The target was an ArnR1-like winged helix-turn-helix domain-containing protein from a Candidatus Bathyarchaeota archaeon.

Target sequence: MVPKKMKRRSKLEIYLDILEAVSKTGKLTHIGNMANLSWKDAVKHLEFLKNKGFVETVKTGNGREEYKLTQKGYEALETLQKITDALAPKLTY

Starting nanobody, numbered sequentially along the chain: QVQLVESGGGLVQPGGSLRLSCAASGFSFRYMNTAWFRQAPGKEREGVSWLKAADDTTTYVDSVKDRFTISRHNANNTVYLQMNMLKPEDTAIYYCAAVYTYEEVREPSDFSYWGQGTQVTVSS

Predicted starting complex, target first:
Amino acid sequence: MVPKKMKRRSKLEIYLDILEAVSKTGKLTHIGNMANLSWKDAVKHLEFLKNKGFVETVKTGNGREEYKLTQKGYEALETLQKITDALAPKLTY
Amino acid sequence: QVQLVESGGGLVQPGGSLRLSCAASGFSFRYMNTAWFRQAPGKEREGVSWLKAADDTTTYVDSVKDRFTISRHNANNTVYLQMNMLKPEDTAIYYCAAVYTYEEVREPSDFSYWGQGTQVTVSS
Repeated sequence: MVPKKMKRRSKLEIYLDILEAVSKTGKLTHIGNMANLSWKDAVKHLEFLKNKGFVETVKTGNGREEYKLTQKGYEALETLQKITDALAPKLTY
Repeated sequence: QVQLVESGGGLVQPGGSLRLSCAASGFSFRYMNTAWFRQAPGKEREGVSWLKAADDTTTYVDSVKDRFTISRHNANNTVYLQMNMLKPEDTAIYYCAAVYTYEEVREPSDFSYWGQGTQVTVSS
């Protein structure tokens, strides 16, 4: 009998986690840690979100790139969060 | 679309307290930096208190420090300004403002959404 395993996150759940992380920090390592992603996976998904116009990069004073949500990115985050909240069980409404 | 509505203003004696509320609809305050600004007649709008969404850091202009407290209550999507030990100099229209950013911002021009304001009058 195969033991039950924790289900991996869907891509949509991963993007919600990344969008939320970018709403709080621009640093790649922090985004990866907050979204529970390896560096490689974090970069891959951030580039996807950037190509879709949800994320952009800015250069810091030391020449490193940091991430920010665009306005479109914040709107996507709000929408996904509202759906997630509406579907989640709650102790109170 | 974000809509901000302030309430809780009124007339109060010196030394009294008021609690202002700013209710948001259309979006949540979870992802928005928020601030209270005030404007007395004939004066420029000035910042009073700021709340940073990323880490809940609060800051205050020196004249209200230790008397005013900004807070966020996510369950009812409302930001509050508790105002204690009110002085006649606190008389103004108070505005709630919000913006999507993780950066610390302080100037009125940095904020995208504004309420219509609520009058606070402190007099004998």

None of these binders was made or assayed; all structures and binding effects are computed predictions.

## Variant 1: CDR1

With R30->I, predicted binding deteriorated sharply relative to the reference, the best design so far and at this point the starting nanobody. Binder R30 had only grazed Q81 and D85 on a target helix, yet the isoleucine variant could not be placed reliably. Losing a positive charge near an acidic surface may have mattered, but such light contacts did not explain so large an effect.

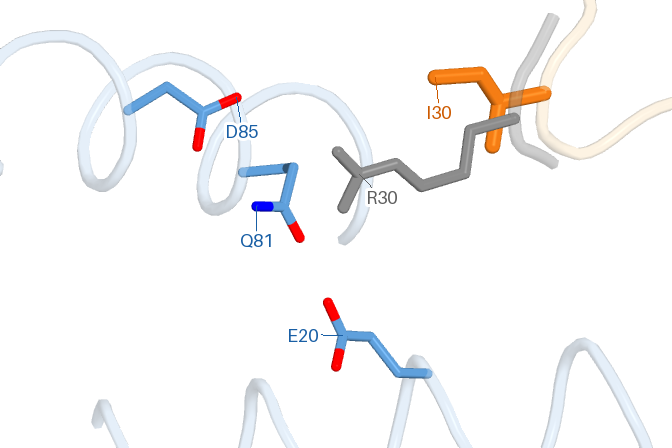
R30->I near target E20, Q81 and D85, with the old side chain gray, the new one orange and target residues blue. Each close-up shows one of several predicted models, with close polar atoms joined by dashes; the description keeps to bonds found in a majority of the models.

## Variant 2: CDR3

Y100->V + Y102->E made for a much worse predicted binder, with no dependable docking arrangement. Binder Y100 had rested against target Y74 and E78 and hydrogen-bonded to E78. Binder Y102 had covered target S23 through G26 and K68, and hydrogen-bonded to the backbone of Y67. Both replacements gave up a broad ring, and their effects could not be separated.

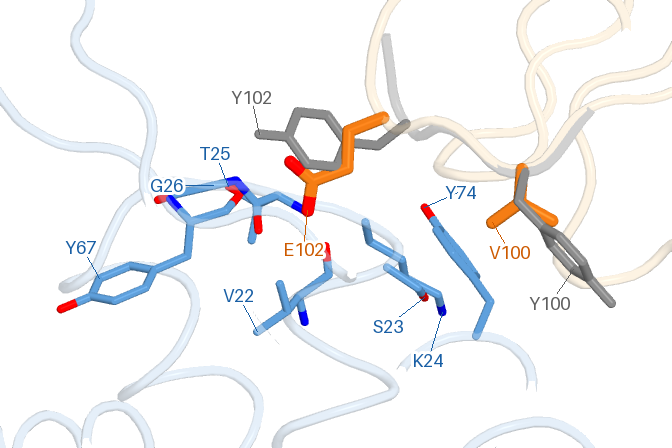
Y100->V + Y102->E laid onto the reference pose, with target V22 through G26, Y67 and Y74.

## Variant 3: CDR3

Following Y100->R, modelled binding was greatly reduced. Arginine might seem a natural partner for target E78, but exchanging the tyrosine's hydrogen bond and ring contacts for a positive charge left this nanobody without a convincing binding mode. Charge complementarity was evidently not enough in this sequence.

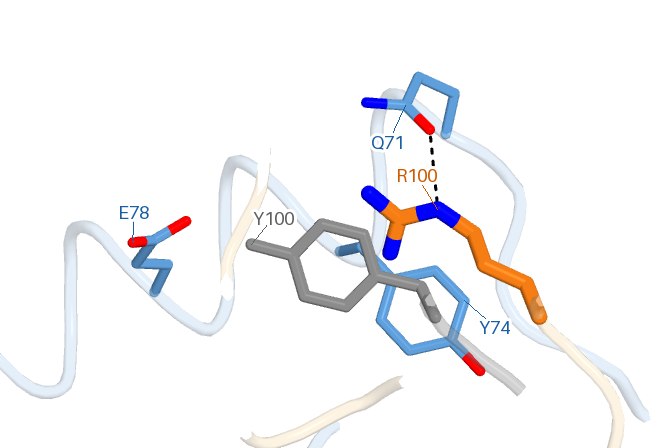
Y100->R with target Q71, Y74 and E78.

## Variant 4: CDR1

According to the structural model, Y31->L strongly decreased binding. Binder Y31 had lain against target E20, L77 and E78, all in helices, and hydrogen-bonded to Q81. With leucine, the complex became uncertain. Leucine is hydrophobic but shorter and has no hydroxyl, so the site probably needed the tyrosine's reach, its polar tip or both.

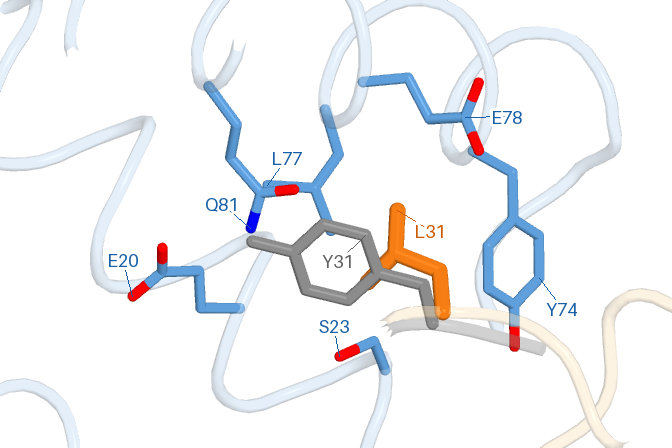
Y31->L among target E20, S23, Y74, L77, E78 and Q81.

## Variant 5: CDR3

For E103->G, predicted binding fell steeply relative to the reference, and no trustworthy complex emerged. Binder E103 had formed a salt bridge with K68 on a target strand. Glycine removed that charge and also allows more backbone motion, so either a lost attraction or a looser CDR3 could have been responsible.

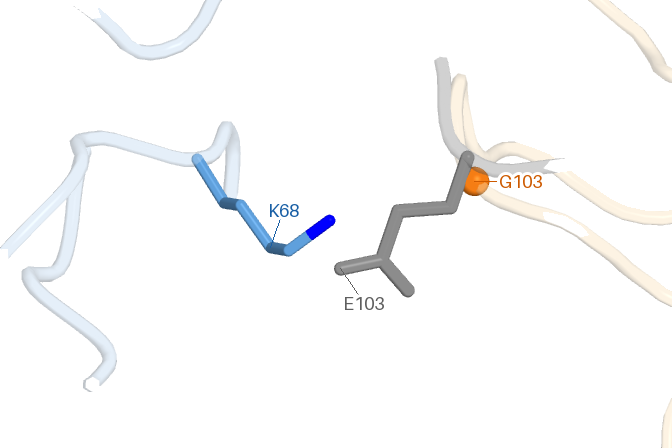
E103->G beside target K68.

## Variant 6: CDR3

Y102->R made for a better predicted binder and became the reference. Like the tyrosine, binder R102 lay along target S23, K24, T25 and K68 and hydrogen-bonded to the backbone of Y67. It added a hydrogen bond to the backbone of target V22, while its own backbone bonded to target Y74. The contact with target G26 disappeared, as did that between binder A54 and target K24.

Arginine can donate several hydrogen bonds at once, which suits backbone carbonyls exposed near the end of a helix. That probably outweighed the cost of placing a positive charge near target lysines.

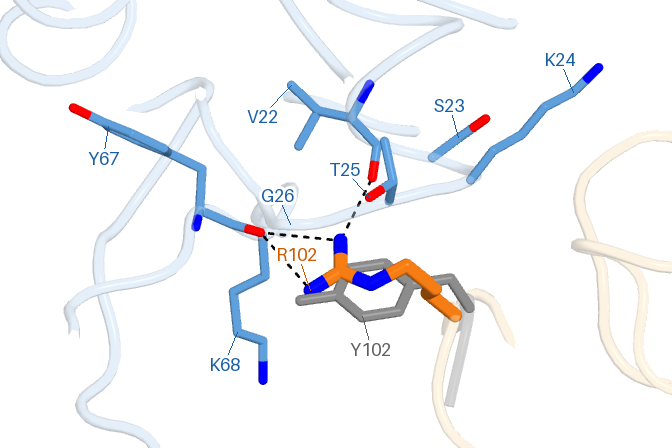
Y102->R with target V22 through G26, Y67 and K68.

## Variant 7: CDR3

Following Y100->R, now alongside R102, predicted binding was severely reduced. In this reference, binder Y100 had leaned on target Q71 and Y74. Replacing it again left the nanobody's position unresolved, so arginine at 102 was not sufficient to accommodate a second arginine at 100.

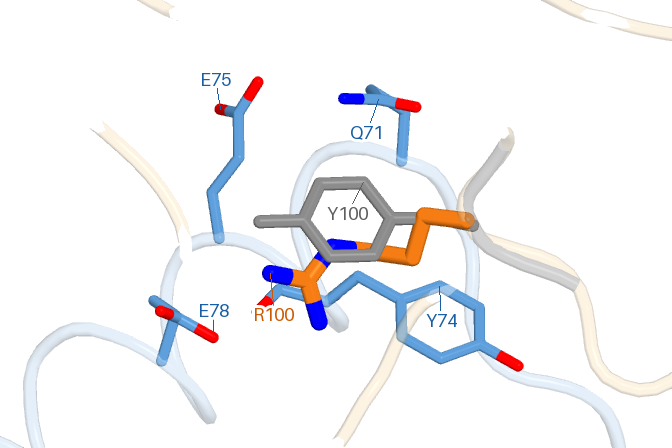
Y100->R laid onto the reference pose, with target Q71, Y74, E75 and E78.

## Variant 8: CDR3

According to the model, R102->N decreased binding, although the nanobody still docked. Binder N102 kept the hydrogen bond to the backbone of target V22 and the bond from its own backbone to target Y74. It lost the bond to target Y67 and the contacts along S23, K24, T25 and K68. Asparagine seemed to offer suitable hydrogen bonding but too little length to span the site.

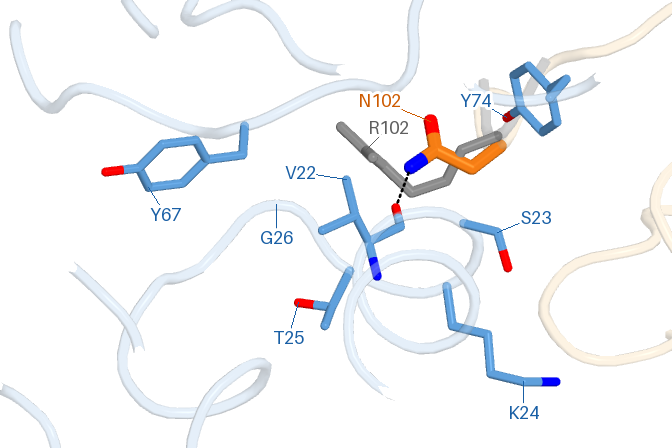
R102->N with target V22 through G26, Y67 and Y74.

## Variant 9: CDR1 and CDR3

With F27->V + M32->A + E103->D + D110->E, predicted binding improved, and all four mutations were carried forward. Binder E103 had no longer held a stable contact in the R102 reference, whereas the shorter D103 formed a salt bridge with target K68. Binder F27 had brushed target E78 and K82, and V27 brushed only E78. Binder positions 32 and 110 had no lasting contact before or after.

Elsewhere, the backbone of binder Y100 gained a hydrogen bond to target Q71, and binder S28 traded its hydrogen bonds to target E78 for simple packing. The restored salt bridge was a plausible contributor, but no single mutation could be credited.

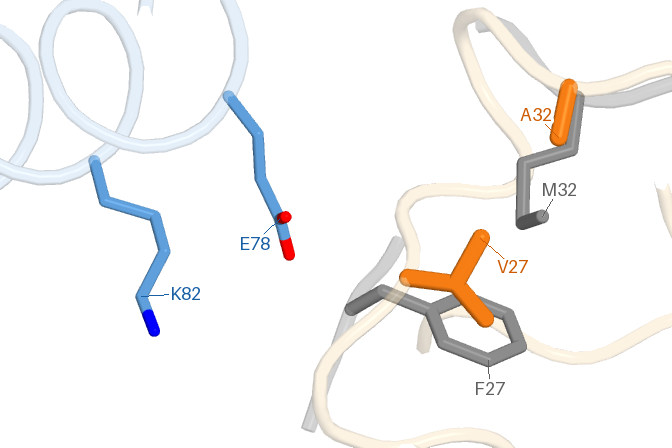
F27->V + M32->A, with target E78 and K82.

## Variant 10: CDR1 and CDR3

S28->K + R30->S + Y31->L + R102->Y made for a far worse predicted binder that could not be docked with any certainty. In the reference, binder S28 had touched target E78, and binder R30 had formed a salt bridge with target E20. Binder Y31 had fitted against target E20, Y74, L77 and Q81, hydrogen-bonding to Q81, while binder R102 had bridged the target backbone at V22 and Y67. Y31->L was a likely suspect, given its earlier effect alone, but it was not isolated here.

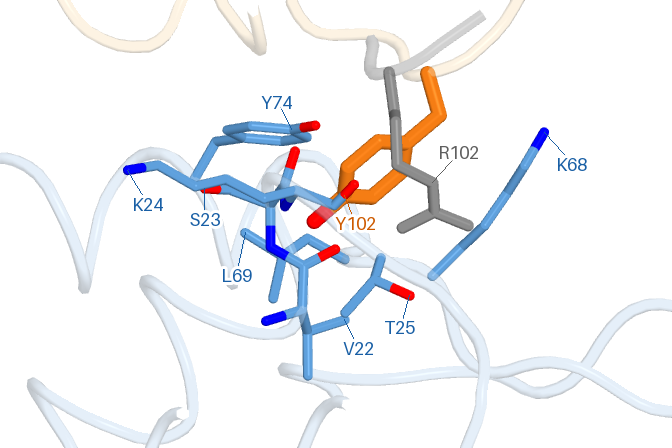
R102->Y laid onto the reference pose, with target V22 through T25, K68, L69 and Y74.

## Variant 11: CDR3

Following R102->K + D103->E, modelled binding was drastically reduced, with no reliable placement. Both charges were conserved, but lysine lacks the flat, branched head with which binder R102 had reached the backbones of target V22 and Y67. Glutamate also lengthened the side chain that had paired with target K68. Since earlier references had docked with E103, suspicion fell more on the lysine, though the pair was tested together.

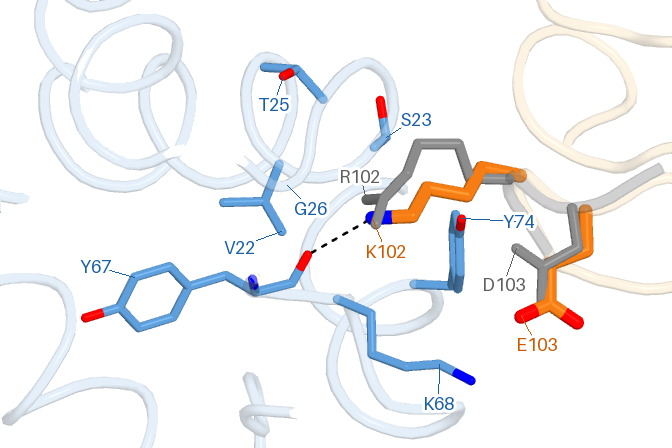
R102->K + D103->E with target V22, S23, T25, G26, Y67, K68 and Y74.

## Variant 12: CDR3

According to the model, R102->E greatly decreased binding and left no credible complex. Binder R102 had hydrogen-bonded to the backbones of target V22 and Y67 and lain along S23 through T25. A charged glutamate side chain cannot donate hydrogen bonds to carbonyls and would tend to repel them. Nearby target lysines apparently did not compensate.

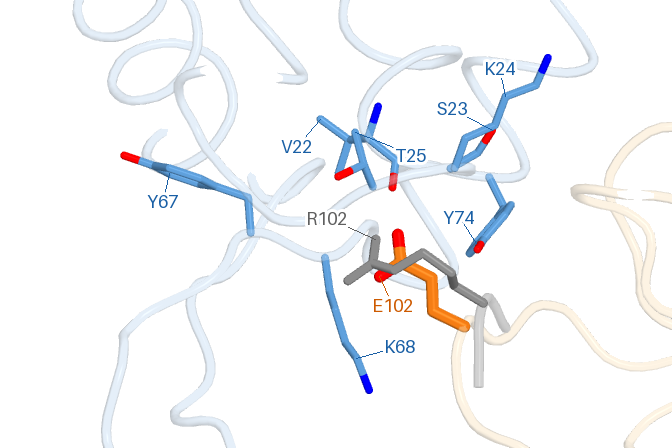
R102->E laid onto the reference pose, with target V22 through T25, Y67, K68 and Y74.

## Variant 13: CDR3

For D103->Y, predicted binding deteriorated substantially. The salt bridge to target K68 gave way to glancing contacts with V58 and K68, and binder Y100 lost its backbone hydrogen bond to target Q71. A new salt bridge from binder R102 to target E66 and a hydrogen bond from binder Y113 to target Q71 did not make up the difference. Together with E103->G, this suggested that position 103 needed an acid.

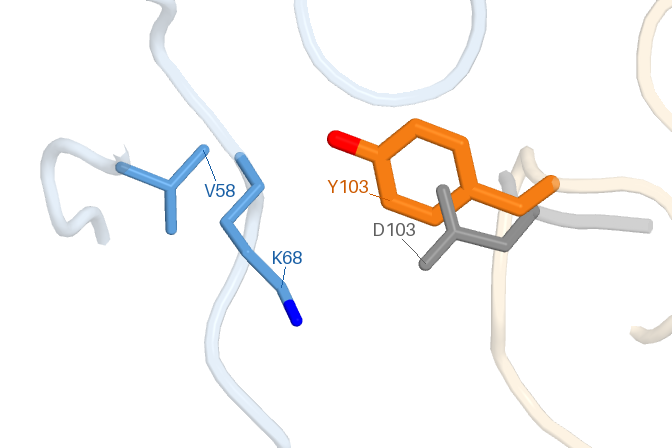
D103->Y near target V58 and K68.

## Variant 14: all three CDRs

V27->F + T57->S + R102->Y + D103->E made for a worse predicted binder. Binder Y102 resumed its original contacts, including target G26 and the Y67 backbone, but lacked the arginine's hydrogen bonds to target V22 and Y74. Binder E103 kept the salt bridge to target K68, while binder F27 and S57 made no persistent contact. Binder A54 touched target K24 again, and binder Y100 lost its backbone bond to target Q71. The decline fitted the earlier preference for arginine at 102, although the other mutations may have contributed.

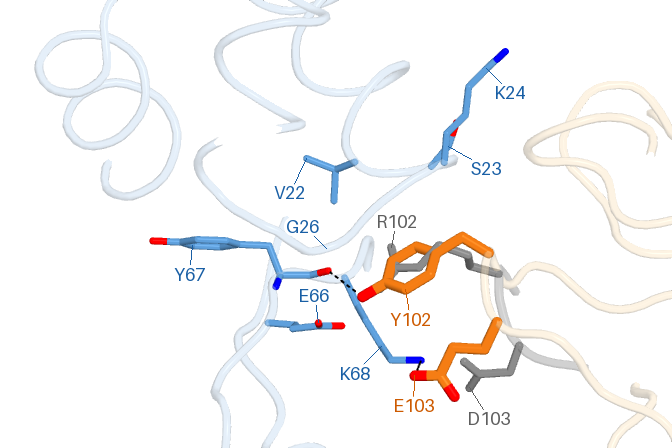
R102->Y + D103->E with target V22, S23, K24, G26, E66, Y67 and K68.

## Variant 15: CDR3

Following Y100->R, this time in the reference from variant 9, predicted binding was enhanced, and the mutation was kept. Binder R100 preserved the backbone hydrogen bond to target Q71 and the packing against Y74, added packing against Q71, and replaced the tyrosine's hydrogen bond to E78 with a salt bridge. Binder S28 also regained its backbone bond to target E78.

The same mutation had been strongly unfavorable twice. Only the four mutations of variant 9 separated this design from variant 7, so one or more of them presumably helped position the loop for arginine to reach E78. A substitution's value depended on the sequence around it.

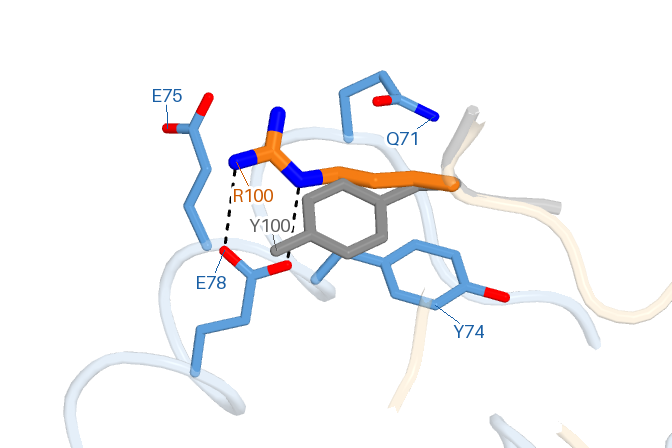
Y100->R with target Q71, Y74, E75 and E78.

## Variant 16: CDR2 and CDR3

According to the model, K52->R + S112->A increased binding, and both mutations were retained. Neither binder position made sustained contact with the target before or after. An indirect effect on loop shape was possible, but the contacts did not explain the gain.

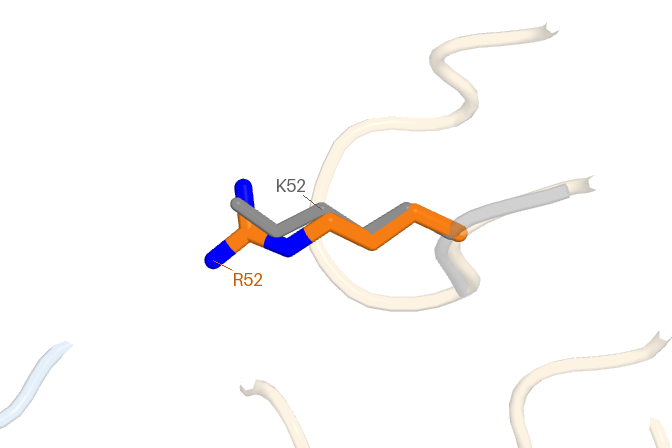
Close-up of K52->R, with no target residue near enough to be drawn.

## What the predictions favor

Variant 16 was the best design overall, with a confidently modelled interface and far better predicted binding than the start. It carried F27->V + M32->A + K52->R + Y100->R + Y102->R + E103->D + D110->E + S112->A.

Final sequence: QVQLVESGGGLVQPGGSLRLSCAASGVSFRYANTAWFRQAPGKEREGVSWLRAADDTTTYVDSVKDRFTISRHNANNTVYLQMNMLKPEDTAIYYCAAVRTRDEVREPSEFAYWGQGTQVTVSS

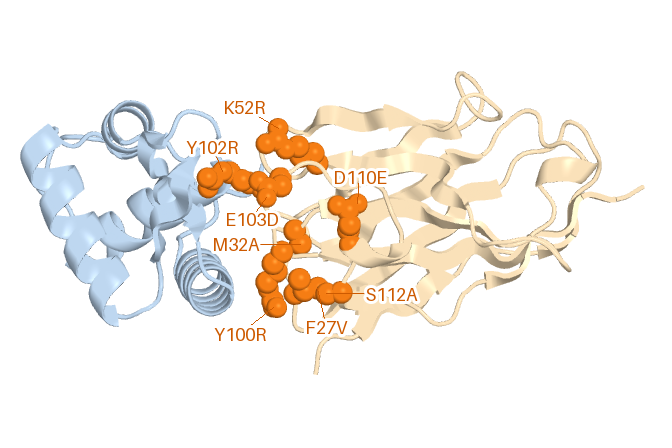
The final complex, with the target pale blue, the binder pale orange and side chains that differ from the start as orange spheres.

In CDR3, the predictions favored arginine at binder 102, long enough to lie along target S23 through T25 and able to hydrogen-bond to the backbones of V22 and Y67. Binder 103 called for an acid facing target K68, with aspartate in the best design. Binder 100 needed a large side chain against target Y74 with a polar end for E78. Tyrosine served across several backgrounds, and arginine did better only after the mutations of variant 9.

In CDR1, the predictions favored tyrosine at binder 31, spanning target E20, Y74, L77 and Q81 and hydrogen-bonding to Q81. Binder S28 against target E78 and binder R30 against target Q81 completed the interface.

The substitutions to avoid were isoleucine at binder 30, leucine at 31, asparagine, glutamate and probably lysine at 102, and removal of the acid at 103.